# Antibody mutations at the surface of an OsmC family protein

The binder covers two helical stretches and their adjoining loops on an OsmC family protein from Paenibacillaceae, a surface that mixes aliphatic and charged side chains. All structures and binding effects here come from computation, not experiment.

Target: MISVLWSNHSYTVNSDNTYEAPAGARQSPMDILCESLGMCIAVSLVRLMGDAGLDSNLLTVEVVPHKAHGGAPRVENMNVSVIFPGALSTEIKEKLLLQASRVCTIGNTLKRGSEITYEIKP

Starting antibody Fv: VH: EVQLVQSGAEVKKPGASVKVSCKASGYTFTDWYIHWVRQAPGQGLEWIGGINPKQGRTVYRRKFQGRVTMTADTSTSTVYMELSSLRSEDTAVYYCARVGHGLELDVWGQGTLVTVSS VL: DVQVTQSPSSLSASVGDRVTITCRSSQSPKNEVLSLLLSWYLHKPGKAPQLLIYEASKRASGVPDRFSGSGSGTDFTLTISSLQPEDFATYYCMQNGYYNGTFGQGTKVEIK

Predicted structure:
Amino acid sequence: MISVLWSNHSYTVNSDNTYEAPAGARQSPMDILCESLGMCIAVSLVRLMGDAGLDSNLLTVEVVPHKAHGGAPRVENMNVSVIFPGALSTEIKEKLLLQASRVCTIGNTLKRGSEITYEIKP
Amino acid sequence: EVQLVQSGAEVKKPGASVKVSCKASGYTFTDWYIHWVRQAPGQGLEWIGGINPKQGRTVYRRKFQGRVTMTADTSTSTVYMELSSLRSEDTAVYYCARVGHGLELDVWGQGTLVTVSS
Amino acid sequence: DVQVTQSPSSLSASVGDRVTITCRSSQSPKNEVLSLLLSWYLHKPGKAPQLLIYEASKRASGVPDRFSGSGSGTDFTLTISSLQPEDFATYYCMQNGYYNGTFGQGTKVEIK
Repeated sequence: MISVLWSNHSYTVNSDNTYEAPAGARQSPMDILCESLGMCIAVSLVRLMGDAGLDSNLLTVEVVPHKAHGGAPRVENMNVSVIFPGALSTEIKEKLLLQASRVCTIGNTLKRGSEITYEIKP
Repeated sequence: EVQLVQSGAEVKKPGASVKVSCKASGYTFTDWYIHWVRQAPGQGLEWIGGINPKQGRTVYRRKFQGRVTMTADTSTSTVYMELSSLRSEDTAVYYCARVGHGLELDVWGQGTLVTVSS
Repeated sequence: DVQVTQSPSSLSASVGDRVTITCRSSQSPKNEVLSLLLSWYLHKPGKAPQLLIYEASKRASGVPDRFSGSGSGTDFTLTISSLQPEDFATYYCMQNGYYNGTFGQGTKVEIK
């Protein structure tokens, strides 16, 4: 699980270290993938909340990946959970999250897939 | 029962300051923002600003920046609005109101008439 | 700075009439949550304002069924389906967050 916390104009990212980092790296590729999604949603929410005059301090986004059990190695789905600061109504929270999901480039890319091409450089 | 009870009417001279209190009851005071709204005679409702009582964080409408100060006393569940350098156009009924979870002003104080006259 | 404009500024109507008041916000429709940050209030002289509608369309507790709210984006409507003698008052819409707030200029409803 990757957790992204927005507090005092700063993002803090924590991992439960389910996926081991390769030698010489700070994070596993899986953690980097989850962090990218979590950060994208968090940044989008902070902007939407700020534009609406809402308090975003202590906003938390959690990302849990689920690997496919069969077929090619891949993440089959990713669960994004959002902890909103304060006591906003359910309708407001749902609208914010829906908007954030629509504007999040990382989330849209993961949902639709990207073409990947390879090139060997000299 | 959620209630906001404000201090009584005030008469002030131009250049003075006024401090209006708003005592909350019937709910967890620090969990809800308080906004202040006024209405001058013959005019509409005007938003002044607000306070988060938990942290004391404030926001003021630009028109009032530099003249208004809002504070909260969590031990008495009371918010205060102080308006300085009073002018005749500051004559109004001043309301405190609680900000609901849908950002509506769901509970209002009874209002405090502030009269500024020479 | 968000501006909120009500129409009409005043109206006269009879008991039993359907009354419609409109509210337009100057803010961008790009942030759709703003369409939920709109509320309607009733204000009579000598009394505190009373919440009627919140989140654009939800009736506050104790508010009669004749009051309804609708709208999205930048355009919002308060409807009184059958005007009663106690409904003559000034009505305000407000767009509000924790750190901002703007009232419309008000609509005075007078009973003939």

Binder residues are marked HC (heavy chain) or LC (light chain), and unmarked residues are the target's. Numbering is sequential along each chain. Each design modifies the working design, the best one so far.

## 1. HC His101 to Tyr

Against the working design, HC His101 to Tyr is predicted to bind worse. Both residues rest on Ala87 and Leu88 and form a main-chain hydrogen bond with Ser89. The larger ring adds packing on Ser89, so the contacts do not explain the loss.

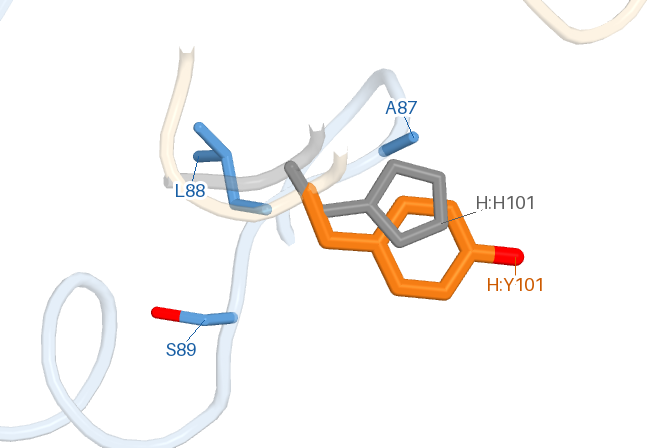
HC His101 to Tyr, with the old side chain gray, the new one orange, and target Ala87, Leu88 and Ser89 blue. In every panel, a dashed line is a polar contact in that particular model; the text goes by what most predictions agree on, which may be fewer bonds.

## 2. LC Asn100 to Phe

LC Asn100 to Phe is a large loss for predicted binding. The asparagine only grazes Ala52 and Gly53, and the variant cannot be placed reliably on the target. An aromatic ring may be too bulky here.

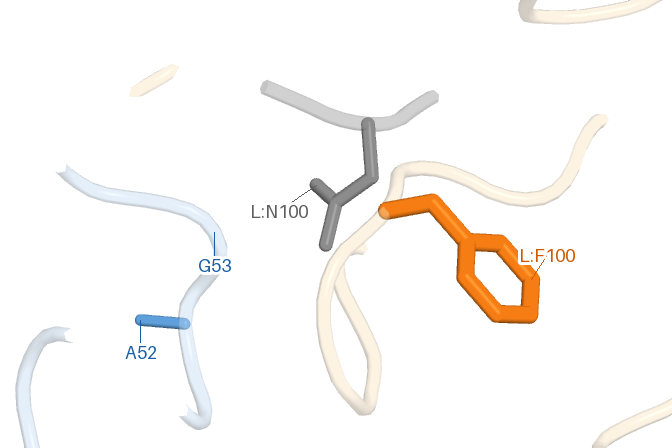
LC Asn100 to Phe beside target Ala52 and Gly53.

## 3. LC Asn100 to Leu

In modelled binding, LC Asn100 to Leu makes the binder far inferior to the working design. Again, light contact with Ala52 and Gly53 gives way to an uncertain binding geometry. Leucine is smaller than phenylalanine, which suggests that asparagine's polarity or its effect on loop shape also matters.

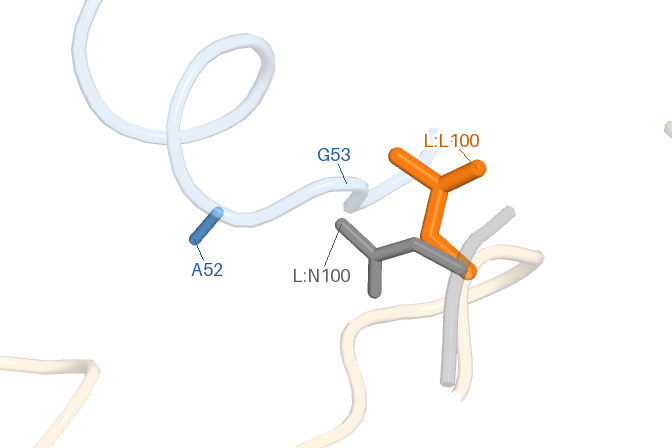
LC Asn100 to Leu beside target Ala52 and Gly53.

## 4. HC His101 to Lys

HC His101 to Lys leaves the binder about as sticky as before in the prediction, and is not kept. Lysine retains histidine's contacts and adds packing on Ser89, while LC Glu55 reaches Ile92. A flexible, positive side chain appears to be tolerated.

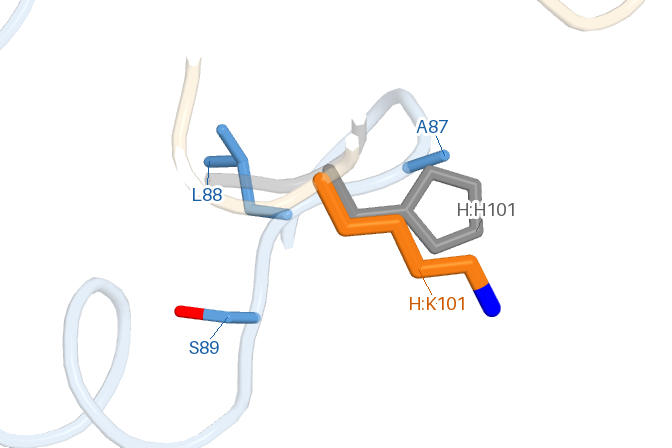
HC His101 to Lys with target Ala87, Leu88 and Ser89.

## 5. HC His101 to Glu and LC Gly97 to Ser

With HC His101 to Glu and LC Gly97 to Ser, the predicted grip tightens, and both are carried forward. Glutamate keeps the Ala87 and Leu88 contacts and the main-chain bond, adding packing on Ser89. Serine brushes only Gly53, where glycine also skimmed Ala52 and Leu54.

Elsewhere, HC Trp32 meets Ala87, LC Leu37 shifts from Ile92 to Ala52, and LC Tyr99 loses its backbone bond to Gly53. Neither mutation can be credited alone.

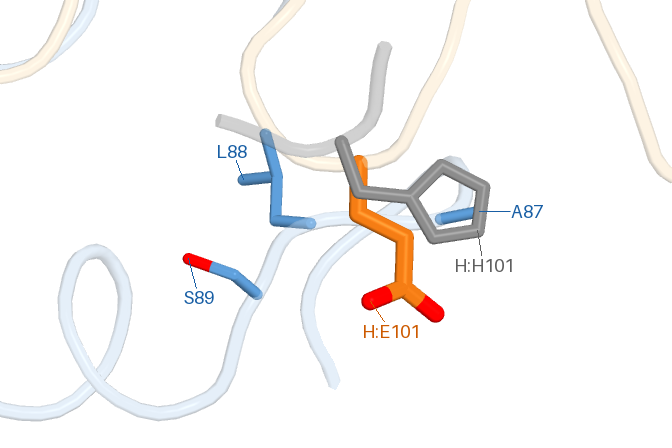
HC His101 to Glu with target Ala87, Leu88 and Ser89.

## 6. LC Asn31 to Val

Compared with the working design, LC Asn31 to Val is computed to bind better and is kept. Asparagine lies loosely near Leu48, Asp51, Ala52 and Gln99, whereas valine settles against Asp51 and Ala52. Its compact, nonpolar branch probably fits this helix end more closely. LC Tyr99 also gains contact with Asp55, while HC Arg57 leaves target Asn57.

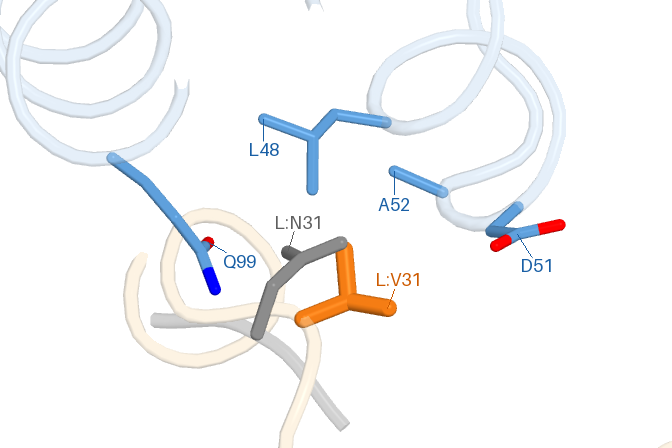
LC Asn31 to Val among target Leu48, Asp51, Ala52 and Gln99.

## 7. LC Tyr98 to Gln

LC Tyr98 to Gln is a predicted gain for binding and joins the working design. Glutamine preserves the backbone bond to Gly53 and the packing on Leu54, and replaces packing on Asp55 with a hydrogen bond to its backbone. The slimmer amide seems to suit the loop's exposed main chain.

LC Tyr99 regains its Gly53 bond, LC Ser97 closes on Gly53, and LC Lys58 leans on Glu91, although some LC packing on Ala52, Leu54 and Lys95 is lost.

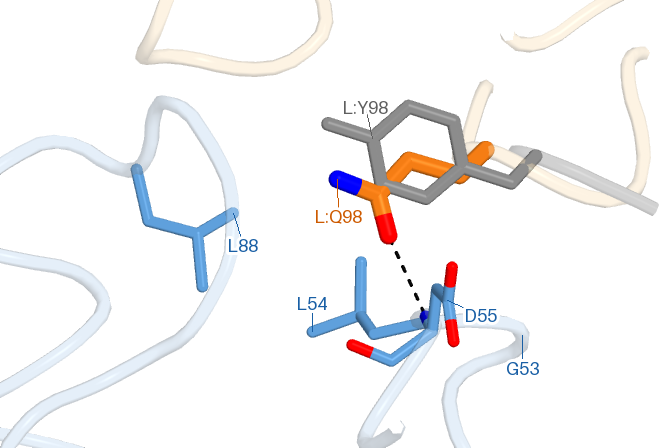
LC Tyr98 to Gln with target Gly53, Leu54, Asp55 and Leu88.

## 8. HC Gly102 to Ile

HC Gly102 to Ile is expected to make binding far inferior to that of the working design. Glycine skims Ser89 and Ile92, while isoleucine presses on Ile92. HC Tyr33 gains packing on Asp55, and LC Lys58 loses it on Glu91. The loop may need glycine's small size or backbone freedom.

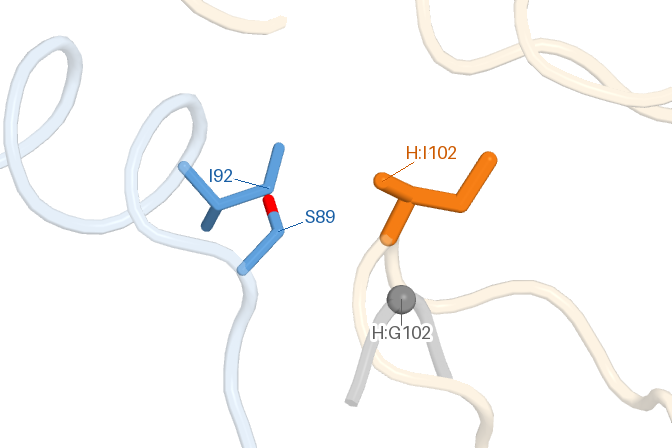
HC Gly102 to Ile near target Ser89 and Ile92.

## 9. LC Gln27 to Asn and LC Leu36 to Val

LC Gln27 to Asn with LC Leu36 to Val renders the modelled binder less sticky. LC position 27 makes no lasting contact either way. Leucine spans Glu91, Ile92 and Lys95, but the shorter valine reaches only Lys95. That lost coverage is the likelier cause, though it is not tested alone.

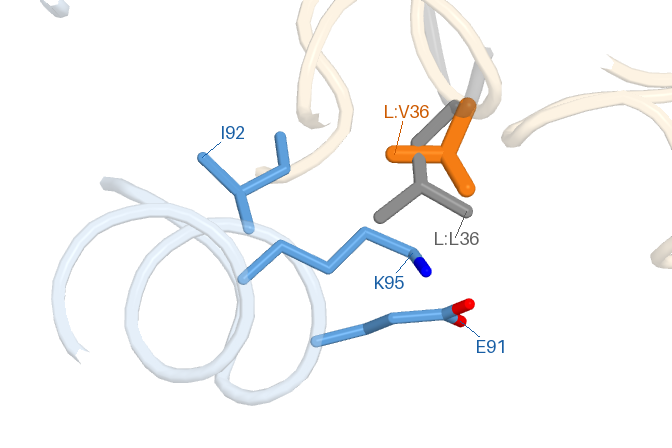
LC Leu36 to Val against target Glu91, Ile92 and Lys95.

## 10. HC Trp32 to Tyr

With HC Trp32 to Tyr, the computed grip neither tightens nor loosens, and tryptophan stays. Either ring lies against Ala87, so the smaller aromatic seems sufficient, even though LC Lys58 loses its packing on Glu91.

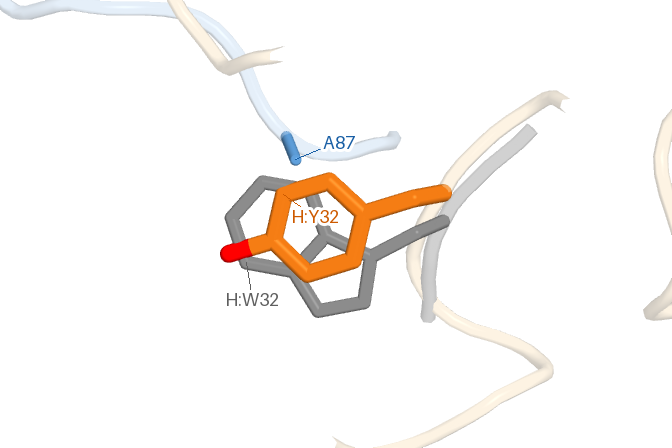
HC Trp32 to Tyr beside target Ala87.

## 11. LC Val33 to Ile

Relative to the working design, LC Val33 to Ile is predicted to bind worse. Valine sits on Ile92 and Leu96. Isoleucine keeps Leu96 but trades Ile92 for Ala52 and Lys95, while HC Leu103 picks up Ile92. The extra carbon may disturb a close hydrophobic fit.

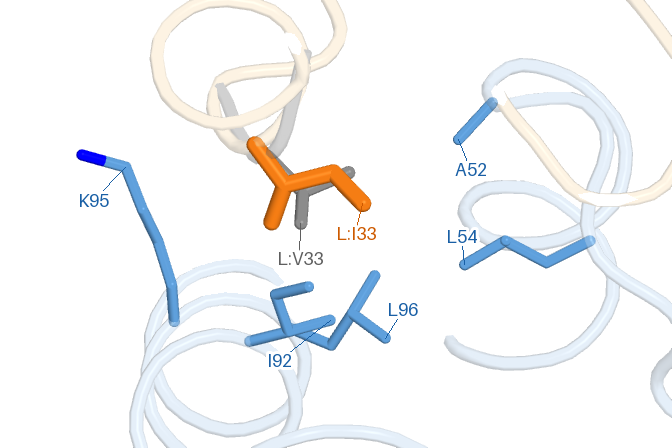
LC Val33 to Ile among target Ala52, Leu54, Ile92, Lys95 and Leu96.

## 12. HC Tyr33 to Leu and HC Asn52 to Arg

HC Tyr33 to Leu with HC Asn52 to Arg is a loss for modelled binding. Leucine cannot supply tyrosine's hydrogen bond to Asp55. Arginine forms a salt bridge with that aspartate, which asparagine hardly reached. The new charge pair apparently does not compensate, although the two effects are not separated.

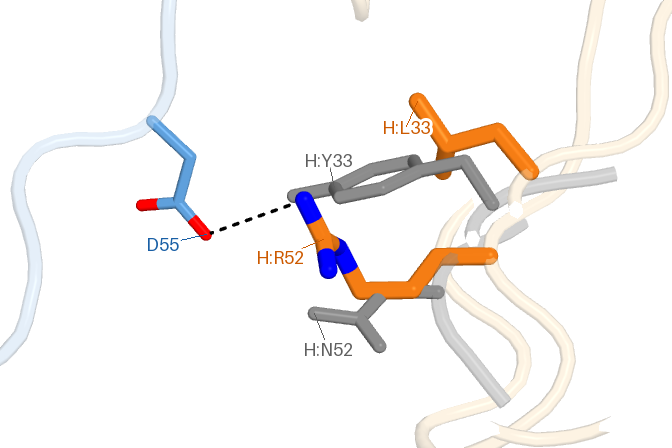
HC Tyr33 to Leu and HC Asn52 to Arg around target Asp55.

## 13. LC Lys58 to Pro and LC Tyr99 to Thr

In predicted binding, LC Lys58 to Pro with LC Tyr99 to Thr is on par with the working design, and neither is kept. Proline gives up the salt bridge and packing with Glu91. Threonine drops tyrosine's contacts with Leu54 and Asp55 but retains those with Gly53, adding a hydrogen bond to its backbone. The lost contacts may be dispensable, or the new bond may offset them.

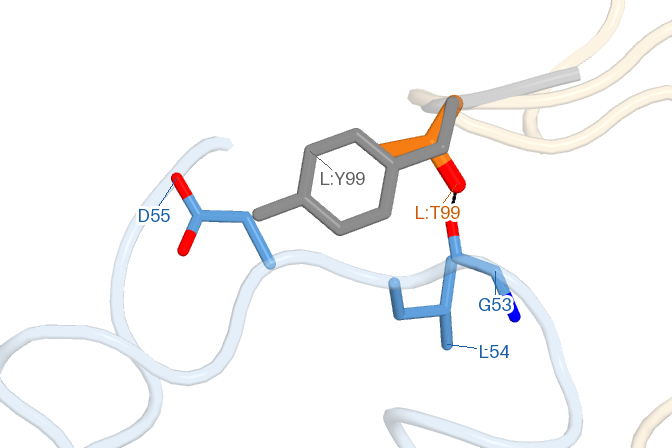
LC Tyr99 to Thr with target Gly53, Leu54 and Asp55.

## 14. HC Gly100 to Trp and LC Glu55 to Ser

HC Gly100 to Trp with LC Glu55 to Ser is computed to leave the binder less sticky. Tryptophan finds no stable contact where glycine grazed Ala87, and HC Glu101 slips off that alanine. Serine removes a negative charge near Glu91 but forfeits the hydrogen bond to Ser89. Either the added bulk or the missing bond could be responsible.

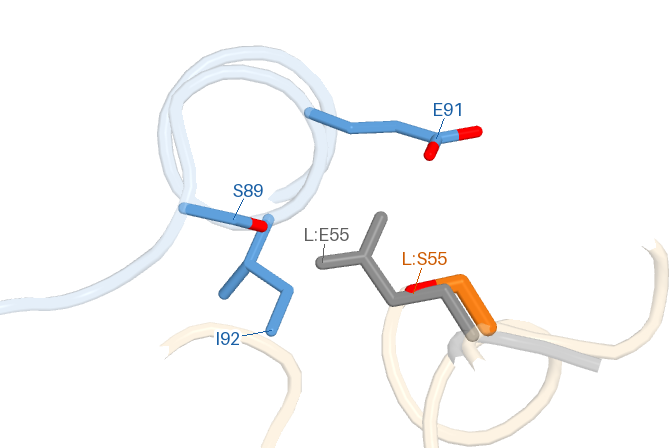
LC Glu55 to Ser near target Ser89, Glu91 and Ile92.

## 15. LC Glu32 to Ile

The predicted grip of the LC Glu32 to Ile variant loosens. Isoleucine keeps the packing and backbone hydrogen bond with Gln99 and adds contact with Lys95, but the salt bridge to Arg102 disappears. That charge pair probably outweighs the new packing.

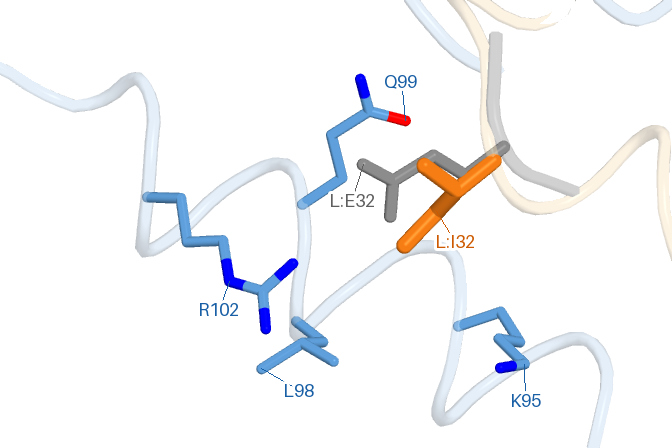
LC Glu32 to Ile with target Lys95, Leu98, Gln99 and Arg102.

## 16. LC Ser97 to Val

Against the working design, LC Ser97 to Val is modelled as binding far worse. Serine nestles against Gly53 and hydrogen-bonds to its backbone, whereas valine contacts Ala52. LC Gln98 and LC Tyr99 both lose their main-chain bonds to Gly53, and LC Gln98 leaves Leu54. A branched side chain without a hydroxyl seems to pry the loops apart.

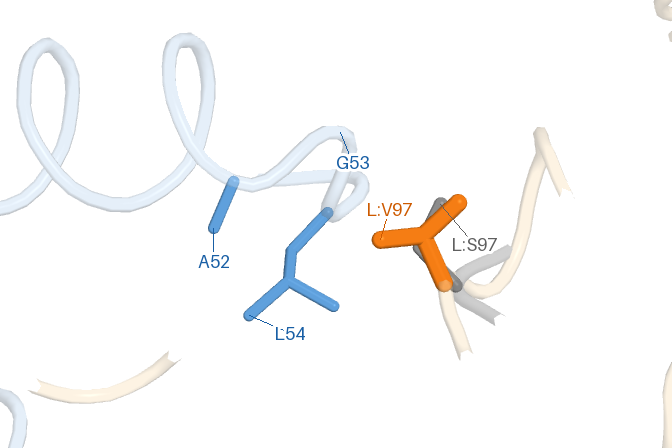
LC Ser97 to Val beside target Ala52, Gly53 and Leu54.

## The final design and what the target wants

Design 7 ranks best, with predicted binding far better than the start. It carries HC His101 to Glu, LC Asn31 to Val, LC Gly97 to Ser and LC Tyr98 to Gln.

Final Fv: VH: EVQLVQSGAEVKKPGASVKVSCKASGYTFTDWYIHWVRQAPGQGLEWIGGINPKQGRTVYRRKFQGRVTMTADTSTSTVYMELSSLRSEDTAVYYCARVGEGLELDVWGQGTLVTVSS VL: DVQVTQSPSSLSASVGDRVTITCRSSQSPKVEVLSLLLSWYLHKPGKAPQLLIYEASKRASGVPDRFSGSGSGTDFTLTISSLQPEDFATYYCMQNSQYNGTFGQGTKVEIK

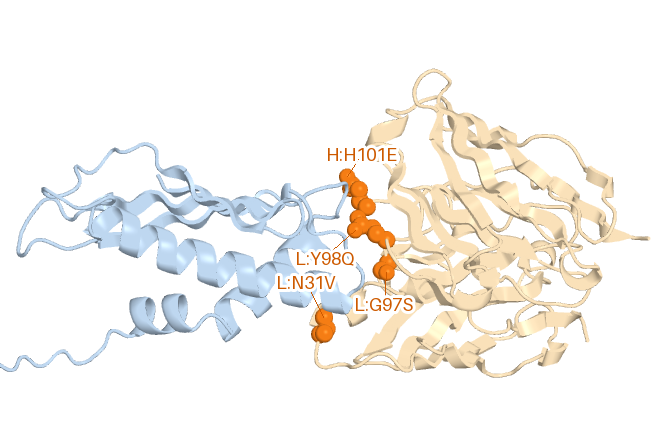
The final complex, with the target pale blue, the binder pale orange, and side chains that differ from the start as orange spheres.

Along the target loop from Gly53 to Asp55, the predictions favor hydrogen bonding: a small hydroxyl at LC 97, an amide at LC 98, main-chain pairing from LC 98 and LC 99, and HC Tyr33 facing Asp55. On the helix from Glu91 to Arg102, they favor closely sized aliphatic residues, LC Val33 and LC Leu36, with acidic LC Glu32 opposite Arg102. Compact LC Val31 suits the spot beside Asp51.

HC 101 bonds to Ser89 through its backbone and accepts histidine, lysine or glutamate more readily than tyrosine. The predictions argue most strongly against hydrophobic replacements for LC Ser97, LC Asn100 and HC Gly102, even where the existing residue makes little contact with the target.